The surface that the binder covers on its target, a Rieske domain-containing protein from Pseudomonadota, runs from a short helix (Ser53, Asp54), across strands bearing Tyr56, Glu58 and Glu63, to a loop spanning Cys64 to Gly68. Phe17 lies at one edge. The patch thus mixes acidic side chains with aromatic and aliphatic ones.

Target sequence: MEDKIRLCSVDDVAEGFPCAVNPVGFIALAVFRVANEVFVTGNLCTHGNALLSDGYQEGDVIECPLHGGAFCIRSGEPVSLPCSERIPTYEPILENGQVFIRRARAQRVDENDF

The starting design is a 76-residue minibinder that meets this surface mainly through its second and third helices.

Starting sequence: RRIPLEEFRGRYDELRELILRYARRYGFDLDVQLRRLRRLVDEDGTIDVAAFERFEAYIRHLARKLEARRRAAARQ

This is the structural model for those sequences.
Amino acid sequence: MEDKIRLCSVDDVAEGFPCAVNPVGFIALAVFRVANEVFVTGNLCTHGNALLSDGYQEGDVIECPLHGGAFCIRSGEPVSLPCSERIPTYEPILENGQVFIRRARAQRVDENDF
Amino acid sequence: RRIPLEEFRGRYDELRELILRYARRYGFDLDVQLRRLRRLVDEDGTIDVAAFERFEAYIRHLARKLEARRRAAARQ
């Protein structure tokens, strides 16, 4: 099994304008830029059916567009109510101008509660 | 740079109307976006122009994504 999943081009991600990625057979992901760094999280807000990539980013905080809850992009920790559960994060691998994550550390849709 | 809201009222109201129009067209959560807009105005009645412009850019970007998503769904 290939152990890396290609997500997007580094050039597709700007601070304040996160990129949604939907890899085949995997959970929905969001790719963020904070200054010169790239971060990858699950894209589904844990409190409701909303995408973090549609939220307002301010620095390393992303605000869910539903109910206004927010998460730390770096750690996945909720930073404001109503969000109380951590979102998954994934270490980015930058190669040839592309963003990857390792499949072994990625959450598979068919391995978890969906 | 901060200025009194009354000197900025036209642009503020224009963005508010844009948010309302986009909520109708795309169905996003109006309350969240209007709360963020209101927070740009400090207790002293002034608004940070740069912060306003960053939020305006976000709203227009979100609308472009939602339009693209709508068009993609229509093709399926």

All structures and outcomes here are computed predictions, plausible but untested by experiment. Each step edits the current lead, the best design so far, and is judged against it. Edited residues always belong to the binder.

## Step 1: Tyr58 and Leu62

Tyr58→Ala with Leu62→Phe is likely to be very detrimental to binding. In the starting design, both residues face the target from helix 3. Tyr58 hydrogen-bonds to the backbone of target Asp54 and lies against Asp54, Gly55 and Tyr56, while Leu62 also touches Asp54. The variant has no reliable bound position. Alanine removes the ring and hydroxyl, and phenylalanine may crowd its site, but either edit could be responsible. Both are discarded.

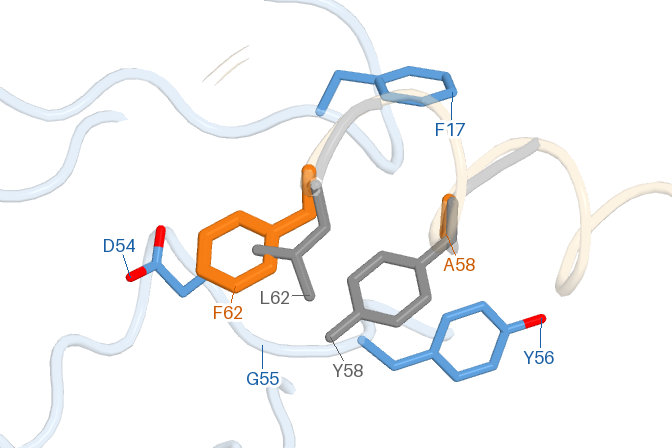
Tyr58→Ala and Leu62→Phe overlaid on the earlier pose, with old side chains gray, new ones orange, and target Phe17, Asp54, Gly55 and Tyr56 blue. Throughout, dashed lines are the polar contacts of just the one model drawn; the discussion ignores those that don't recur across predictions.

## Step 2: Ala57

The Ala57→Gln variant's affinity probably stays about level with the current lead's. This helix 3 position only grazes target Phe17, with either side chain, so the added amide seems to find nothing useful to do. Elsewhere, binder Asp29 loses contact with target Leu66 at no evident cost. The starting design remains the lead.

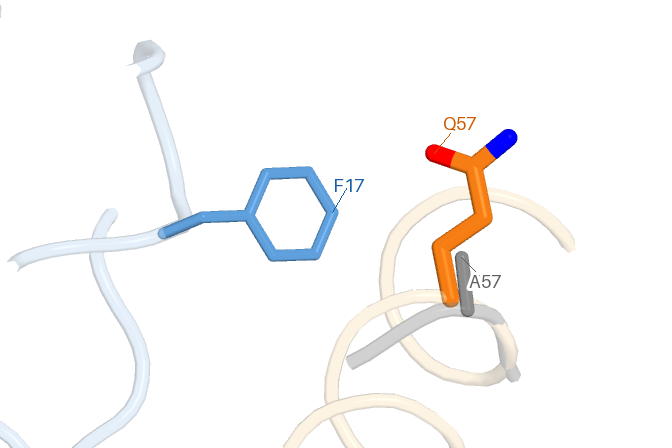
Ala57→Gln beside target Phe17.

## Step 3: Gln33 and Arg36

Should the binder carry Gln33→Met and Arg36→Ile, its affinity is predicted to rise sharply. Both sit in helix 2. Position 33 makes no lasting contact with the target before or after. Arg36 lies against target Tyr56 and forms salt bridges with Glu58 and Glu63; Ile36 gives up those bridges and rests against Tyr56 and Glu63.

Exposed salt bridges can be worth little, because water competes for both charges, and a compact hydrophobic side chain may fit better beside the tyrosine ring. Methionine could also help by stabilizing the helix, so the credit stays with the pair. This variant becomes the current lead.

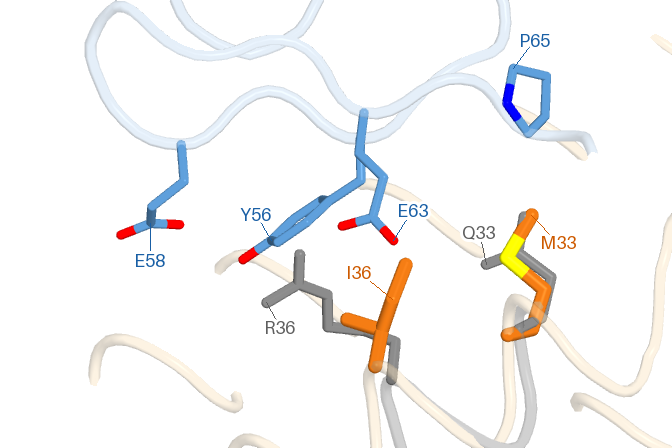
Arg36→Ile and Gln33→Met with target Tyr56, Glu58, Glu63 and Pro65.

## Step 4: Leu20 and Phe55

Once Leu20→Glu and Phe55→Leu are introduced, the modelled binder becomes much weaker. Position 20, in helix 1, has no stable contact with the target in either form, though a charge there might disturb the binder's own packing. In helix 3, Leu55 still touches target Tyr56, as Phe55 does, but without a flat aromatic face. The two effects cannot be separated here, and neither edit is kept.

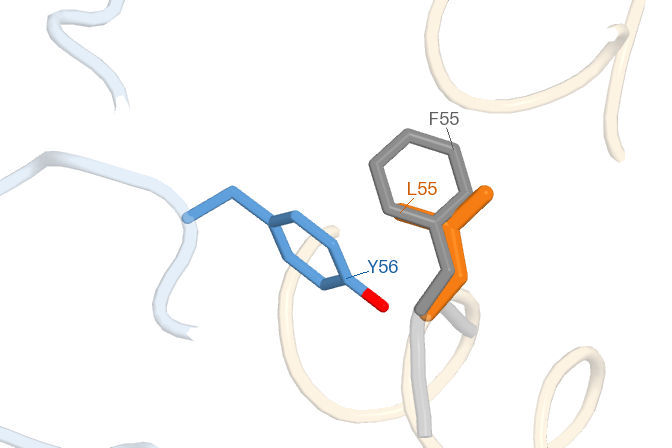
Phe55→Leu beside target Tyr56.

## Step 5: Arg35 and Ile36

Arg35→His with Ile36→Val is likely to be detrimental to binding. On helix 2, Arg35 brushes target Gly68, whereas histidine makes no persistent contact. Valine, one carbon smaller than isoleucine, keeps the contact with target Tyr56 but no longer reaches Glu63. Reduced coverage is a reasonable explanation, although either edit may contribute. The lead is unchanged.

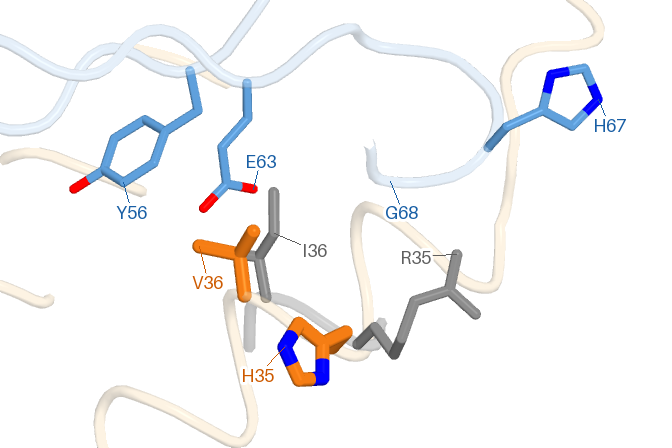
Ile36→Val and Arg35→His with target Tyr56, Glu63, His67 and Gly68.

## Step 6: Phe55

The Phe55→Leu variant's affinity probably sinks far below the current lead's. Phe55 rests against target Tyr56, and with leucine the model cannot place the binder with confidence. This isolates one edit from step 4 and shows that it suffices for a large predicted loss. Hydrophobicity alone appears inadequate here, so the shape of the ring probably matters. Phe55 stays.

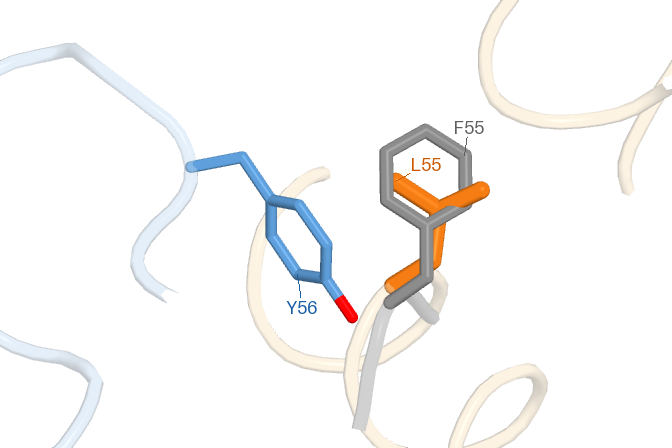
Phe55→Leu overlaid on the earlier pose, next to target Tyr56.

## Step 7: Arg39

Should the binder carry Arg39→Ala, its affinity is expected to fall steeply. In the current lead, Arg39 reaches from helix 2 to form a salt bridge with target Glu63. Alanine has neither the length nor the charge, and no dependable docking emerges. With Arg36 gone, Arg39 may be an essential partner for this carboxylate, which cautions against dismissing every surface salt bridge. The arginine is retained.

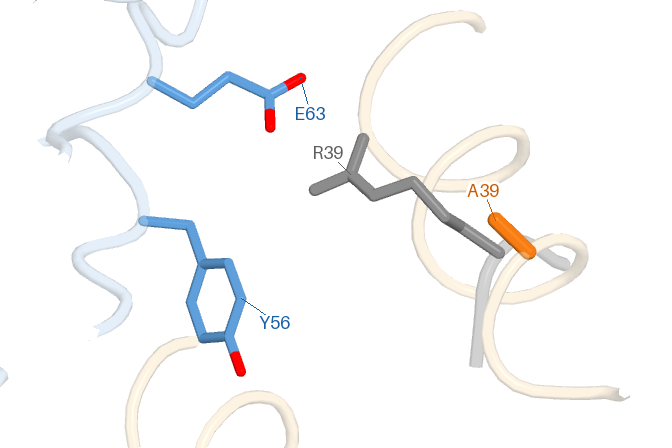
Arg39→Ala overlaid on the earlier pose, with target Tyr56 and Glu63.

## Step 8: Arg75

Once Arg75→Ala is introduced, the binder is predicted to be neither appreciably tighter nor weaker. Position 75, at the far end of helix 3, does not engage the target in either form. The same substitution that is so costly at position 39 makes little difference here, suggesting that the placement of a charge counts for more than the binder's total charge. The edit is not carried forward.

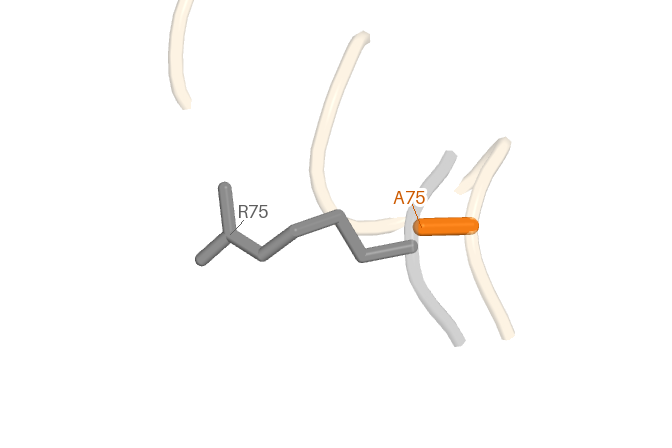
Arg75→Ala, with no target residue near enough to be drawn.

## Step 9: Phe55 and Lys65

Phe55→Leu with Lys65→Arg is likely to harm binding severely. Lys65, in helix 3, hydrogen-bonds to the backbone of target Ser53 and forms a salt bridge with Asp54. Arginine preserves both and adds a hydrogen bond to the backbone of target Pro18. Leu55 still meets Tyr56, but binder Tyr58 stops packing against Asp54. Since Phe55→Leu is damaging alone, we can conclude only that Arg65 fails to rescue it. Both edits are dropped.

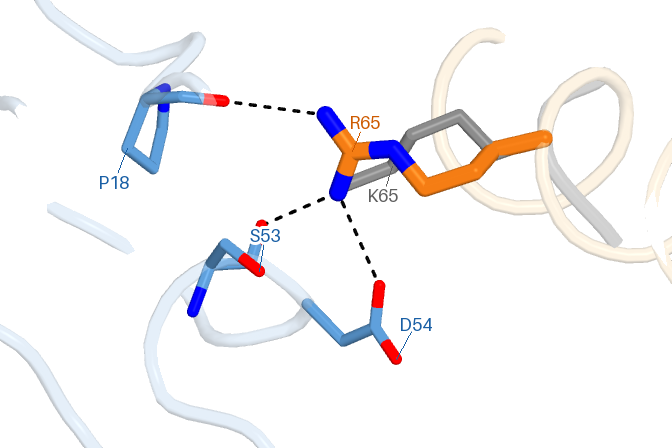
Lys65→Arg with target Pro18, Ser53 and Asp54.

## Step 10: Val32 and Phe55

With Val32→Ile and Phe55→Leu, affinity probably drops well below the current lead's. Val32, in helix 2, sits against target Pro65 and His67; the larger isoleucine touches His67 and Gly68 instead. Leu55 again contacts Tyr56. The leucine could account for the whole loss, leaving the merit of Ile32 unresolved. The lead stands.

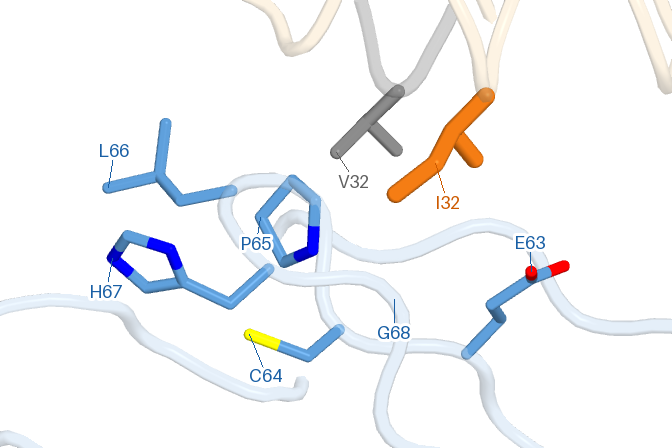
Val32→Ile beside target residues Glu63 to Gly68.

## Step 11: Val32 and Arg54

Should the binder carry Val32→Gln and Arg54→Leu, a large fall in affinity is predicted. The first edit puts a longer, polar side chain where valine meets target Pro65 and His67. The second removes a salt bridge between helix 3 and target Glu58. The variant's placement on the target is uncertain, and either change could be the cause. Neither is adopted.

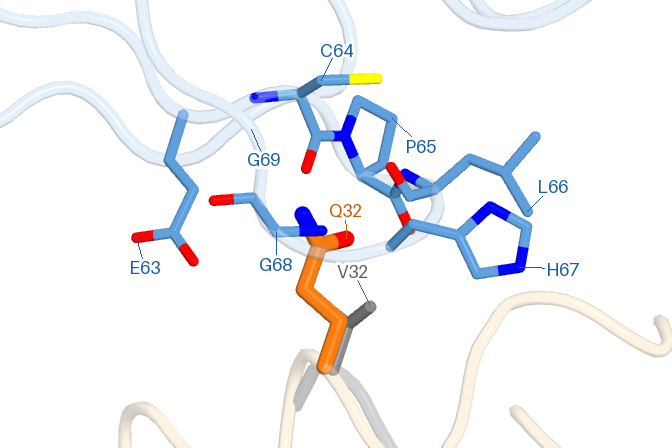
Val32→Gln overlaid on the earlier pose, beside target residues Glu63 to Gly69.

## Step 12: Ala57

Once Ala57→Leu is introduced, the binder is expected to become far weaker. Alanine only skims target Phe17, and although leucine might seem a natural partner for that ring, no convincing complex forms in the model. Glutamine is tolerated in step 2, on the starting design, so size alone is a doubtful explanation. The contacts do not reveal the cause. Ala57 remains.

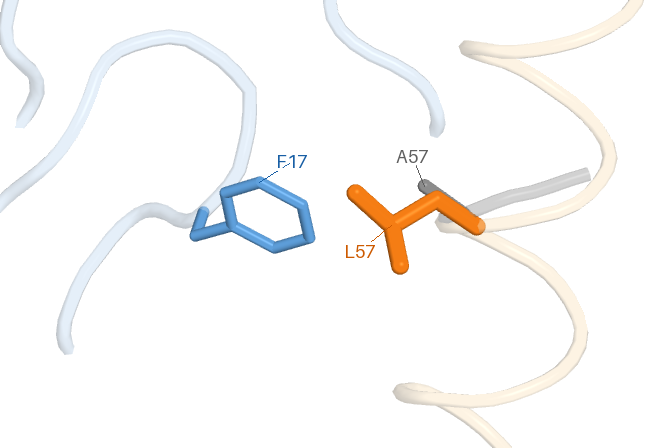
Ala57→Leu overlaid on the earlier pose, near target Phe17.

## Step 13: Phe55 and Arg70

Phe55→Tyr with Arg70→Gln is likely to be strongly unfavorable for binding. Tyr55 keeps the contact with target Tyr56, and position 70, later in helix 3, holds no steady contact before or after. Position 55 is therefore the likelier culprit, perhaps because a site fitted to phenylalanine accepts neither leucine's shape nor an extra hydroxyl. An indirect effect of Gln70 remains possible. Both edits are set aside.

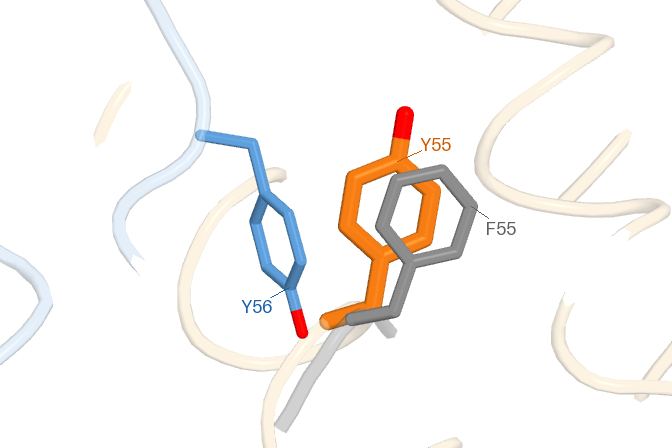
Phe55→Tyr beside target Tyr56.

## Step 14: Tyr58

The Tyr58→Met variant's affinity probably falls far short of the current lead's. Methionine is sizable and hydrophobic, but it cannot reproduce tyrosine's hydrogen bond to the backbone of target Asp54 or its flat contact across Asp54, Gly55 and Tyr56. As with alanine in step 1, the binder finds no settled position. This edit isolates the importance of Tyr58, though not whether ring or hydroxyl matters more. The tyrosine is kept.

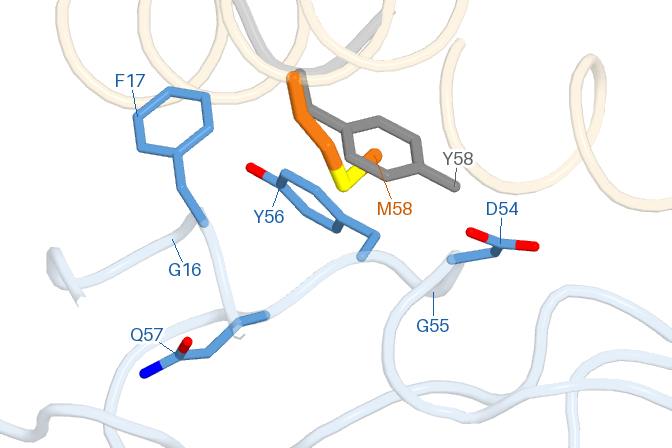
Tyr58→Met overlaid on the earlier pose, with target Phe17, Asp54, Gly55 and Tyr56.

## Step 15: Arg54 and Ala57

Should the binder carry Arg54→Tyr and Ala57→Tyr, its predicted affinity declines greatly. The edits place bulky rings on neighboring turns of helix 3, removing the salt bridge to target Glu58 and enlarging the residue that skirts Phe17. No trustworthy binding mode results. Lost charge, crowding or both may be responsible, and the lead is unchanged.

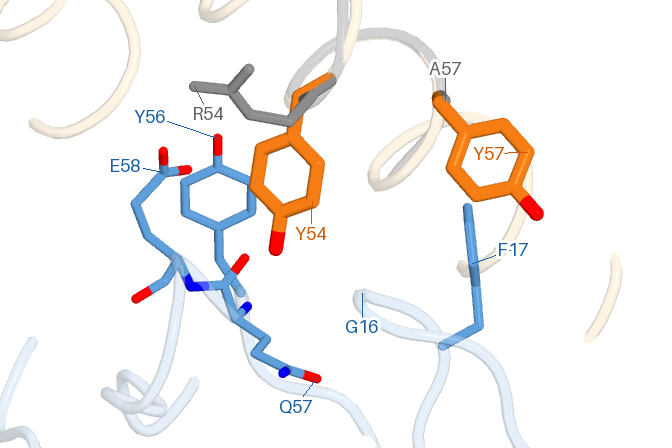
Arg54→Tyr and Ala57→Tyr overlaid on the earlier pose, with target Phe17, Tyr56 and Glu58.

## Step 16: Arg39

Once Arg39→Glu is introduced, the modelled binder becomes considerably weaker. The salt bridge partner of target Glu63 is replaced by a like charge, and the docking is again unreliable. Repulsion may contribute, but neutral alanine also fares very poorly, so loss of the arginine is the simplest explanation for both variants. Arg39 stays.

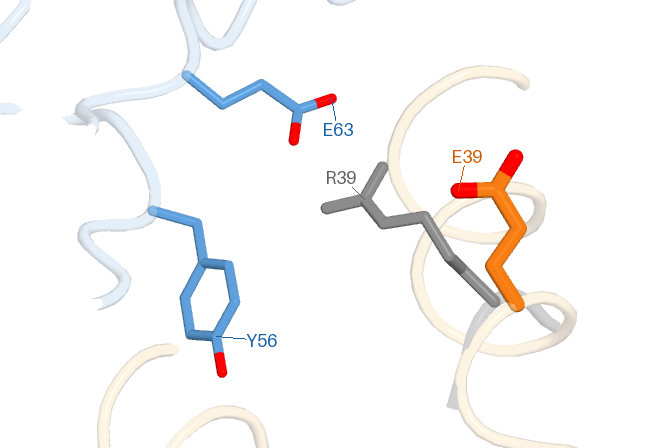
Arg39→Glu overlaid on the earlier pose, with target Tyr56 and Glu63.

## Step 17: Ala51

Ala51→Arg is likely to be beneficial for binding. Alanine, in helix 3, makes only glancing contact with target Tyr56. Arginine reaches target Glu58, lies against it and forms a salt bridge. The gain plausibly comes from turning a nearly idle position into a partner for an acidic residue, using both arginine's aliphatic stem and its charged tip. This variant becomes the current lead.

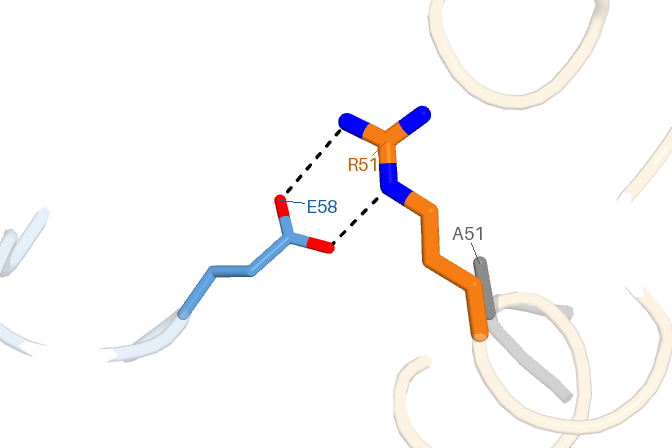
Ala51→Arg with target Glu58.

## Step 18: Arg54

The Arg54→Gln variant's affinity probably lies far below the current lead's. With Arg51 now engaging target Glu58, Arg54 has no salt bridge there and merely brushes Tyr56, yet glutamine leaves the binder without a well-defined place on the target. The direct contacts do not explain this. The leucine, tyrosine and glutamine variants all remove a positive charge near an acidic patch, so longer-range attraction may matter. The edit is rejected.

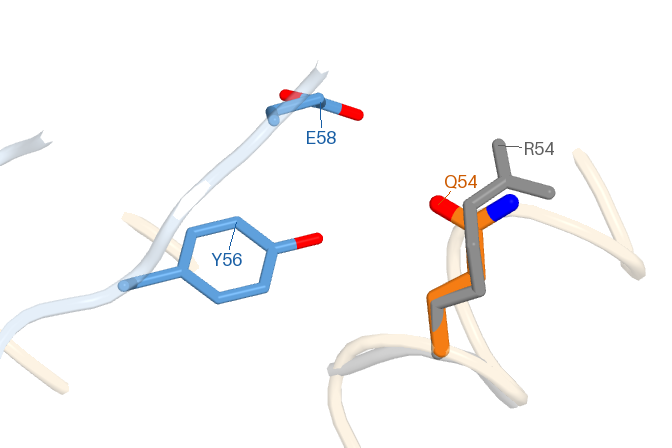
Arg54→Gln overlaid on the earlier pose, with target Tyr56 and Glu58.

## The final design

The best design overall comes from step 17 and carries Gln33→Met, Arg36→Ile and Ala51→Arg. It is predicted to bind far better than the starting design, and its interface is modelled with confidence.

Final sequence: RRIPLEEFRGRYDELRELILRYARRYGFDLDVMLRILRRLVDEDGTIDVARFERFEAYIRHLARKLEARRRAAARQ

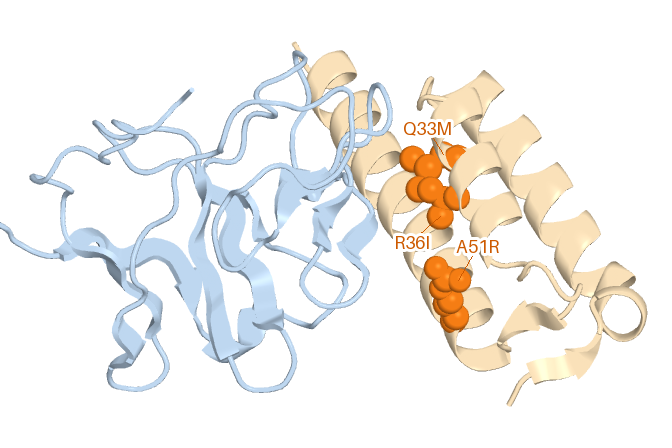
The whole final complex, with the target pale blue, the binder pale orange and side chains that differ from the start as orange spheres.

## What this target wants from a binder

The predictions favor a hydrophobic and aromatic center around target Tyr56. This means phenylalanine at binder position 55, isoleucine at 36 (introduced together with Met33), and tyrosine at 58, which also hydrogen-bonds to the backbone of target Asp54.

Around that center, they favor positive side chains facing the target's acids: Arg39 for Glu63 and Arg51 for Glu58, with Arg54 retained nearby. The final model also sets binder Lys65, Arg69 and Leu62 against target Asp54, His61 against Phe17, and Val32 and Asp29 against the Pro65 to Gly68 loop, although no step tests these residues individually.

The changes to avoid, according to the predictions, are replacing the rings at 55 or 58 with aliphatic side chains, removing the arginines at 39 or 54, and putting leucine at 57. Tyrosine at 55 and valine at 36 are also suspect, though each appears only alongside another edit.